Student: A tryptophan on a helix of the target, a bacterial Fido domain-containing protein, stands out at the site where this minibinder sits.

The target sequence is: MNWITIEELILIHEWVIKETGGVHGITNPGGLESALTRPFTTFKGQGLFPDLWSKVAALIHSLVSFHPFADGNKRTALVAADVWSVAFLQGQKGACPL

The starting binder is: QSLKELVKEFKKIILKLDPSMEGAVRALEEIVEVLPNNPDNPDDPDDPNGEDDDKRFLIQLFIIILRFILRKKAQ

Backbone model:
Amino acid sequence: MNWITIEELILIHEWVIKETGGVHGITNPGGLESALTRPFTTFKGQGLFPDLWSKVAALIHSLVSFHPFADGNKRTALVAADVWSVAFLQGQKGACPL
Amino acid sequence: QSLKELVKEFKKIILKLDPSMEGAVRALEEIVEVLPNNPDNPDDPDDPNGEDDDKRFLIQLFIIILRFILRKKAQ
Repeated sequence: MNWITIEELILIHEWVIKETGGVHGITNPGGLESALTRPFTTFKGQGLFPDLWSKVAALIHSLVSFHPFADGNKRTALVAADVWSVAFLQGQKGACPL
Repeated sequence: QSLKELVKEFKKIILKLDPSMEGAVRALEEIVEVLPNNPDNPDDPDDPNGEDDDKRFLIQLFIIILRFILRKKAQ
């Protein structure tokens, strides 16, 4: 499960540009999808990024390197990292449907 | 390098506050390698190399990690 959907990440970016300036837009939509899916990649049945902060690093690396937005990729990555860290703590006990 | 030295100091503080945060330290170490090659605004006349932008990014990420530690302890 992604902690942030592609729609939520786009909303974060729209807010970042509105509040701090820059050009709106997605210049590499494939890179955007990849940035959200890469943290959950498995290899030989094991997660490549098994803990919260390795997933955060993978997301940040992808947004910074692939530059999927026109502007504000670093700023968006920071907000997304914060959102994930809060969601992680809130969902630790509540992730099980029991 | 100056960014790597900054991360070294952040590592000391983070692990002193919460020894279980080795993952966050590794995240900082990995990100410092990608920042210099990927400026947010490569045409910025006030920061043509993006170094001040990178320092700000790392400081802000460090603050996010500190807030995470504090939230964890408040649970």

What surrounds that tryptophan?

Tutor: The target's Trp53 is flanked by binder Met21, Ala24, Ala27, Ile65 and Phe68. The binder's second and third helices also cover target Ile60, Val64 and Leu78, while charged side chains meet target Lys74, Arg75 and Asp82. All structures and changes in binding here are computed, not measured.

Student: Substitutions are always in the binder, and each candidate is compared with the baseline, the best design so far. What comes of glycine 23 to serine with proline 36 to leucine?

Tutor: Computed binding goes up, and this becomes the baseline. Position 23 only grazes target Asp51 and Trp53 before and after, and position 36 stays off the target. Binder Asn38 and Asp40 even lose hydrogen bonds, so contacts don't explain the gain. Replacing glycine and proline may steady the second helix.

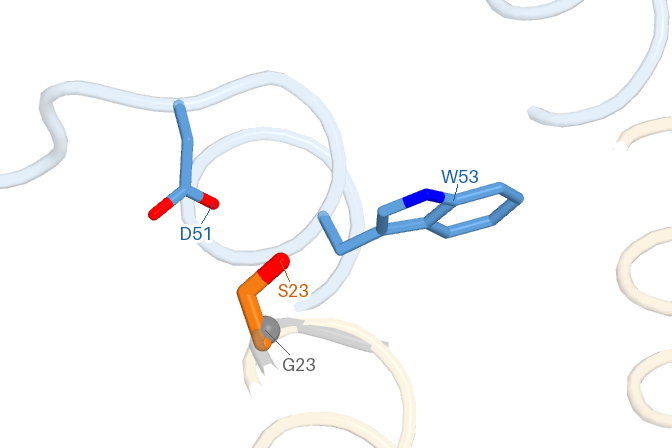
Glycine 23 to serine near target Asp51 and Trp53, with the old side chain gray, the new one orange and target residues blue. In every panel, a dashed line is a polar contact in that particular model; a bond that most other predictions lack is treated as absent in the text.

Student: And glutamate 30 to glutamine with arginine 71 to glutamate?

Tutor: The pair is predicted to be tolerated, leaving the baseline as it is. Position 30 still just brushes target Ala57. Glu71 gives up the arginine's salt bridge to target Asp82 and most of its contact with Leu89, so that bridge appears dispensable.

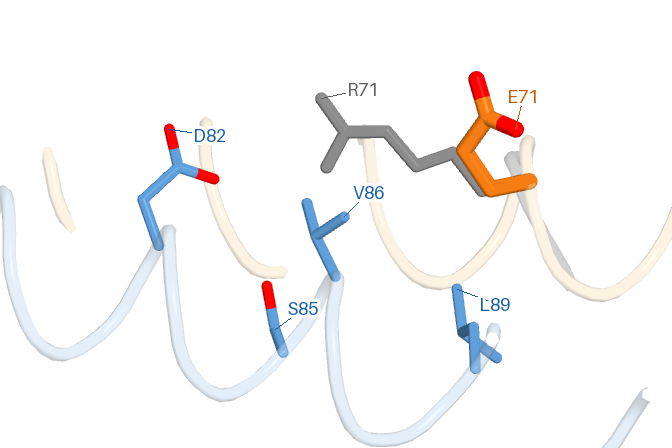
Arginine 71 to glutamate, with target Asp82, Ser85, Val86 and Leu89.

Student: What about valine 34 to alanine with glutamine 75 to glutamate?

Tutor: Predicted binding is weaker. On the second helix, Val34 rests against target His61 and Val64, whereas alanine reaches only His61. At the binder's tip, Glu75 trades a hydrogen bond to the target's Leu89 backbone for a salt bridge with Lys93. Either change could be responsible.

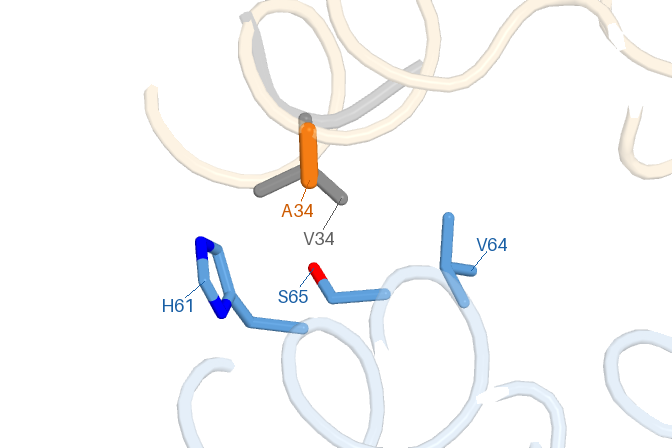
Valine 34 to alanine, with target His61, Val64 and Ser65.

Student: Asparagine 38 to valine with glutamine 75 to tyrosine?

Tutor: Computed binding goes down. Loop position 38 touches target Val64 either way. Tyr75 lies against target Leu89 but lacks the glutamine's hydrogen bond to its backbone. That may matter, or valine may suit the loop poorly.

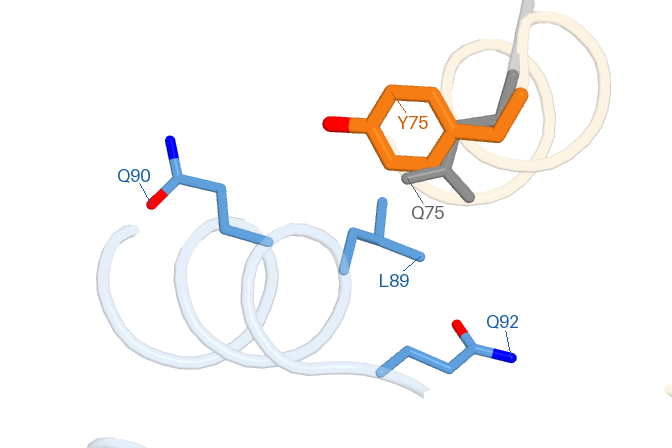
Glutamine 75 to tyrosine, with target Leu89, Gln90 and Gln92.

Student: On the third helix, how do isoleucine 65 to valine and phenylalanine 68 to isoleucine fare?

Tutor: They are predicted to be damaging. Val65 still meets target Trp53. Phe68, however, spans target Leu52, Trp53, Ser85, Phe88 and Leu89, and isoleucine misses Leu52 and Phe88. Binder Ile64, Lys72 and Gln75 lose contacts too. This hydrophobic hollow probably needs a broad ring, though the shorter Val65 may contribute to the loss.

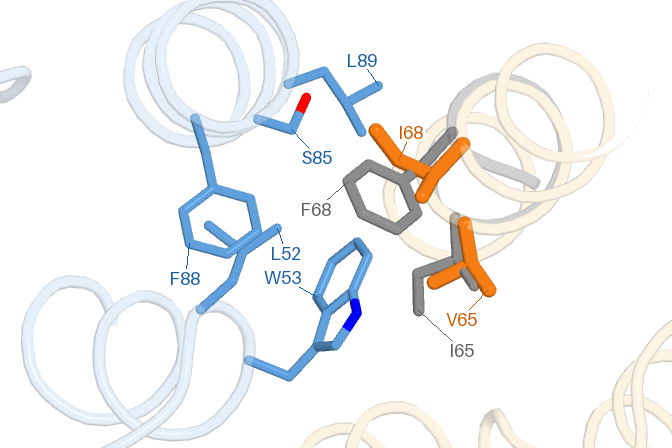
Phenylalanine 68 to isoleucine and isoleucine 65 to valine, with target Leu52, Trp53, Ser85, Phe88 and Leu89.

Student: Asparagine 41 to lysine with leucine 61 to isoleucine?

Tutor: Predicted binding holds steady, and the baseline stays. Lys41 keeps touching target His67 but drops the asparagine's hydrogen bonds to Val64 and Lys74. Ile61 adds target Leu78 to its Ile60 contact, while binder Asn38 gains a hydrogen bond to target Ser65 and binder Ile64 reaches Trp53. Gains and losses may cancel.

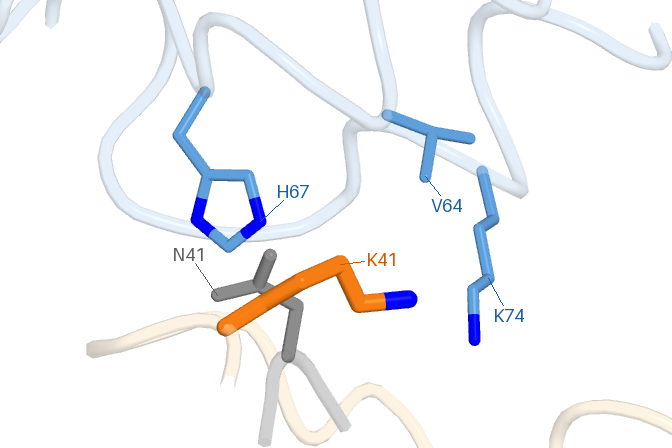
Asparagine 41 to lysine, with target Val64, His67 and Lys74.

Student: What happens with serine 23 to proline and arginine 71 to alanine?

Tutor: They are predicted to be harmless, but bring no gain worth keeping. Pro23 settles against target Trp53, which serine only skims. Ala71 has no bridge to target Asp82 and hardly reaches Leu89, again suggesting that Arg71 is optional, perhaps because binder Arg67 also pairs with Asp82.

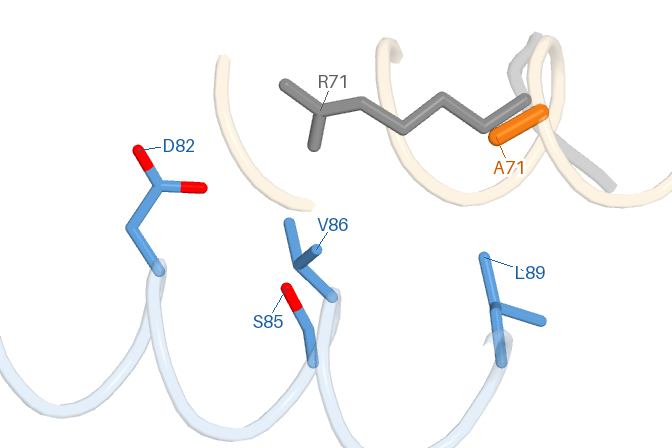
Arginine 71 to alanine, with target Asp82, Ser85, Val86 and Leu89.

Student: Leucine 35 to glutamine with glutamine 75 to tyrosine?

Tutor: Predicted binding is much weaker. Leu35 leans on target Lys74, whose long side chain is partly hydrophobic, while polar Gln35 makes no lasting contact. Binder Val34 and Asn38 also lose target Val64. Tyr75 now touches target Lys93 instead of bonding to Leu89. The earlier tyrosine candidate suffers less, which points toward Gln35 without isolating it.

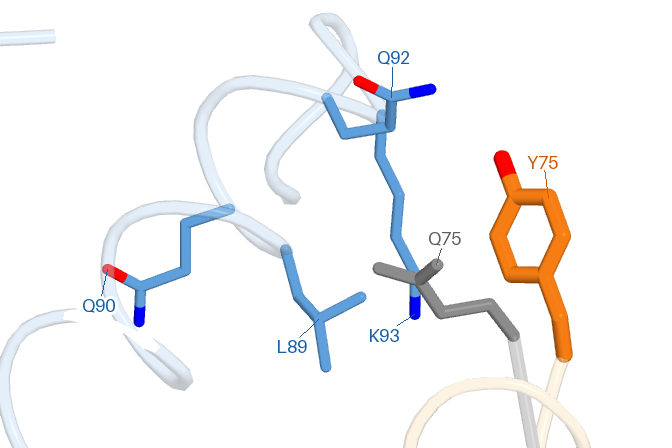
Glutamine 75 to tyrosine, with target Leu89, Gln90, Gln92 and Lys93.

Student: How about aspartate 47 to alanine with leucine 70 to alanine?

Tutor: This pair is predicted to be advantageous and joins Ser23 and Leu36 in the baseline. Neither position, in the loop or the third helix, holds onto the target before or after. Contacts offer no explanation, although the binder's own shape or charge may be involved.

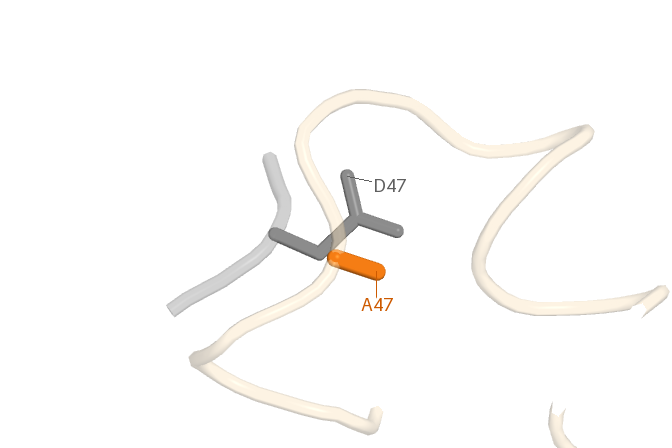
Aspartate 47 to alanine, with no target residue close enough to draw.

Student: Valine 34 to alanine with aspartate 40 to asparagine?

Tutor: Computed binding goes down. Ala34 again loses target Val64, and binder Leu35 reaching that residue apparently fails to compensate. Position 40 has no stable hold on the target in this baseline or the candidate, so the smaller Ala34 is the likelier cause.

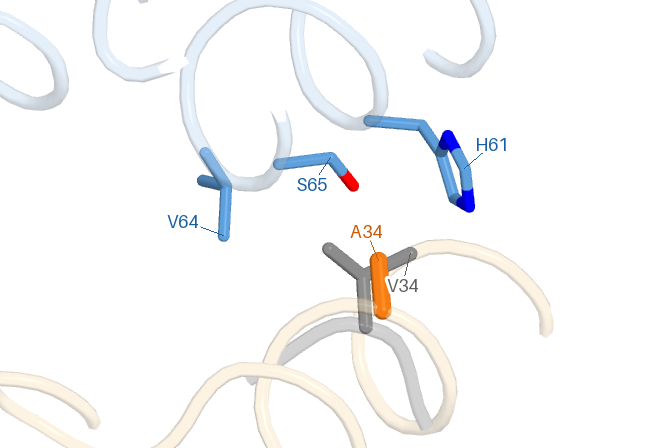
Valine 34 to alanine beside target His61, Val64 and Ser65.

Student: What of alanine 24 to isoleucine with phenylalanine 57 to tyrosine?

Tutor: They are predicted to be harmful. Ile24 still touches target Trp53, but binder Met21 no longer does. Tyr57 keeps the ring's contacts with target Ile60, Lys74 and Leu78 and adds a hydrogen bond to the Lys74 backbone. Meanwhile binder Asn41 and Asp43 lose hydrogen bonds to target Lys74 and Asn73. Added bulk at either position may displace its neighbors.

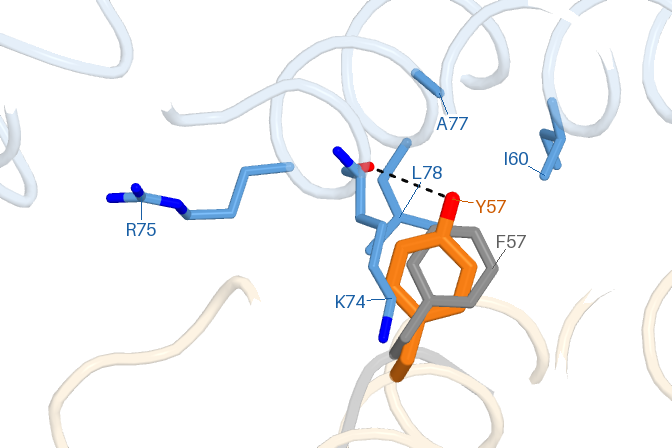
Phenylalanine 57 to tyrosine, with target Ile60, Lys74, Arg75, Ala77 and Leu78.

Student: Valine 34 to alanine with aspartate 54 to tyrosine?

Tutor: Predicted binding is weaker. Besides Ala34 losing target Val64, uncharged Tyr54 cannot replace the aspartate's salt bridge to target Lys74. Binder Arg67 also loses its bridge to target Asp82, and binder Asp43 slips off Arg75. New contacts from binder Leu35, Asn41 and Pro45 seem insufficient.

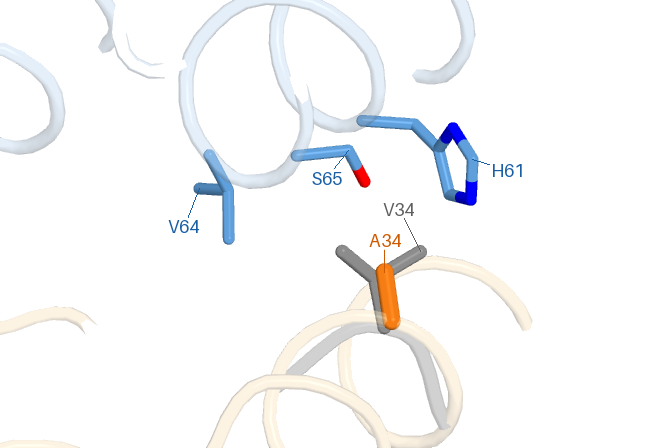
Valine 34 to alanine near target His61, Val64 and Ser65.

Student: Glutamate 29 to aspartate with aspartate 40 to asparagine?

Tutor: Computed binding stays about level, so the baseline stands. Neither position engages the target before or after. Since Asn40 looks harmless here, Ala34 more likely explains the earlier decline when those two come together.

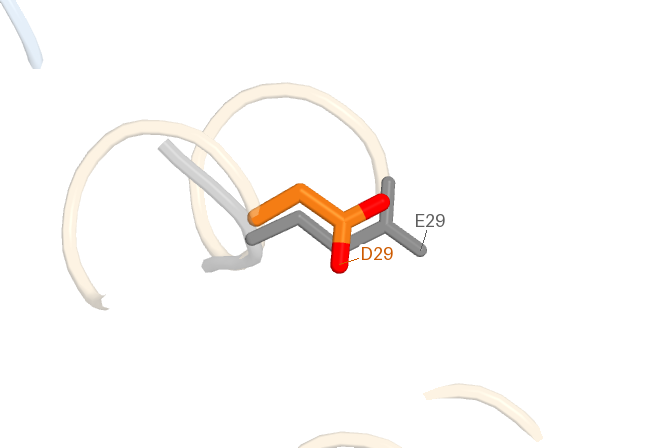
Glutamate 29 to aspartate, with no target residue near enough to show.

Student: Aspartate 43 to asparagine with isoleucine 64 to tyrosine?

Tutor: The combination is predicted to be damaging. From the binder's loop, Asp43 accepts hydrogen bonds along the target backbone from Gly72 to Arg75 and forms a salt bridge with Arg75. Such a cradle of backbone amides suits a negative charge, and neutral Asn43 leaves it, only brushing target His67 and Asp71. Binder Asp46 picks up Arg75, but Asn41 loses hydrogen bonds. Tyr64 keeps target Leu78 and Asp82, though binder Leu61 loses Ile60, so its bulk may share the blame.

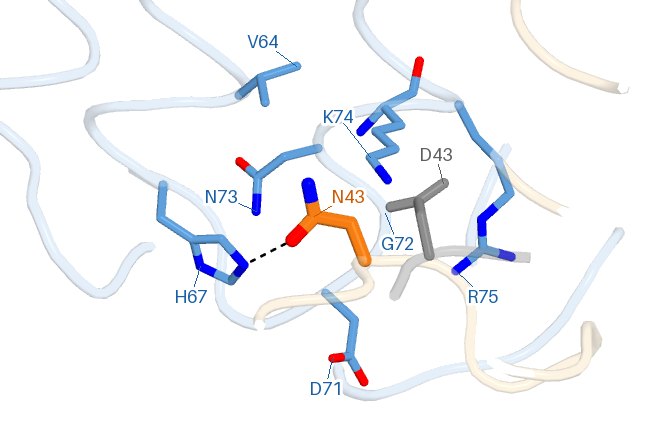
Aspartate 43 to asparagine, with target His67 and the stretch from Asp71 to Arg75.

Student: Valine 34 to alanine with glutamine 60 to leucine?

Tutor: Computed binding goes down. Leu60 touches target Leu78 just as glutamine does, while Ala34 again leaves target Val64 to binder Leu35. Every candidate carrying Ala34 has declined, whatever its partner, which suggests that valine's branched side chain matters.

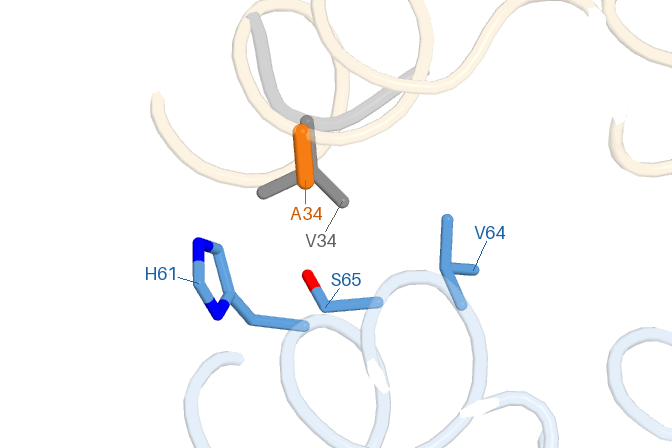
Valine 34 to alanine, alongside target His61, Val64 and Ser65.

Student: Alanine 24 to leucine with alanine 27 to isoleucine?

Tutor: Predicted binding is far weaker. Both positions still touch target Trp53, and Ile27 extends to Ser54 and Ala57. More contact need not mean a better fit: the alanines probably let the second helix lie close to the tryptophan, and larger side chains crowd it.

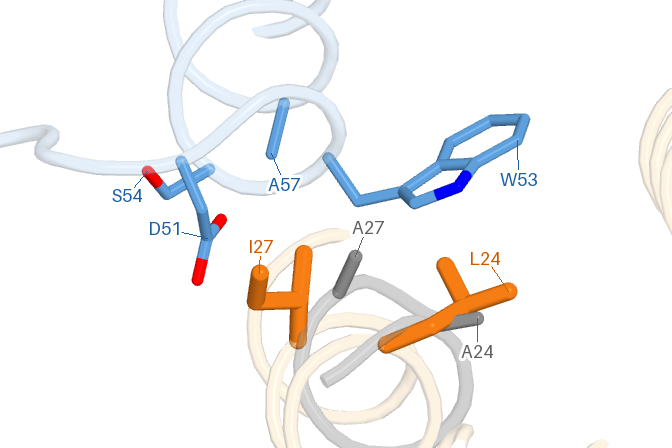
Alanine 27 to isoleucine and alanine 24 to leucine, with target Asp51, Trp53, Ser54 and Ala57.

Student: Glutamate 30 to isoleucine with aspartate 52 to glutamate?

Tutor: They are predicted to be tolerated, and the baseline is unchanged. Position 30 remains at the fringe of target Ala57, and position 52 stays clear of the target, so neither seems to offer much.

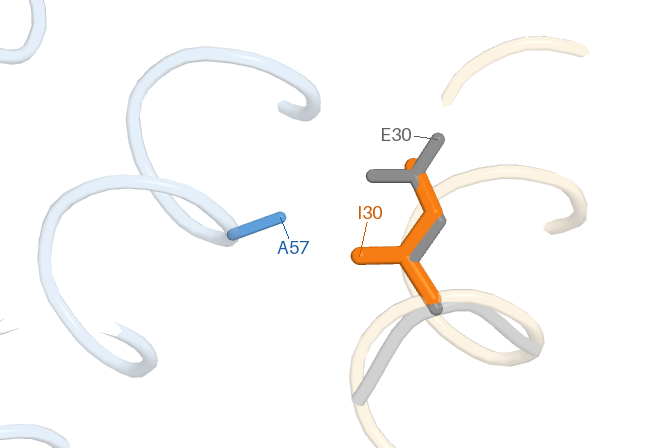
Glutamate 30 to isoleucine, with target Ala57.

Student: Which design is best overall?

Tutor: The baseline carrying Ser23, Leu36, Ala47 and Ala70. Its modelled interface is confident, and its predicted binding is stronger than the starting binder's.

Its sequence is: QSLKELVKEFKKIILKLDPSMESAVRALEEIVEVLLNNPDNPDDPDAPNGEDDDKRFLIQLFIIILRFIARKKAQ

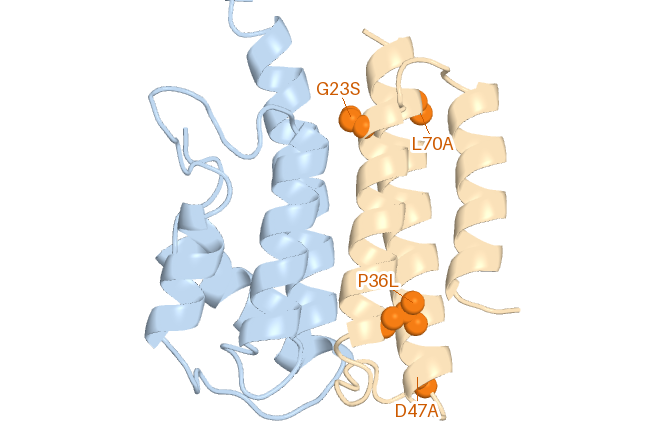
The final complex, with the target pale blue, the binder pale orange and side chains that differ from the start as orange spheres.

Student: So what does this target want from a binder?

Tutor: With substitutions always paired, individual roles remain inferences. The predictions favor small residues at binder positions 24 and 27 against target Trp53, and a broad aromatic ring at 68 in the hollow beside it. They favor valine at 34 against target His61 and Val64, a hydrophobic residue at 35, and Phe57 and Ile64 over target Leu78. Negative charge suits binder position 43, facing the target's Gly72 to Arg75 backbone, and probably 54, facing Lys74.

Binder positions 30 and 71 look permissive, and the gains come from positions with little or no target contact. The predictions argue against crowding Trp53, shrinking binder position 34 or 68, neutralizing those aspartates, or replacing binder Gln75 with tyrosine or glutamate.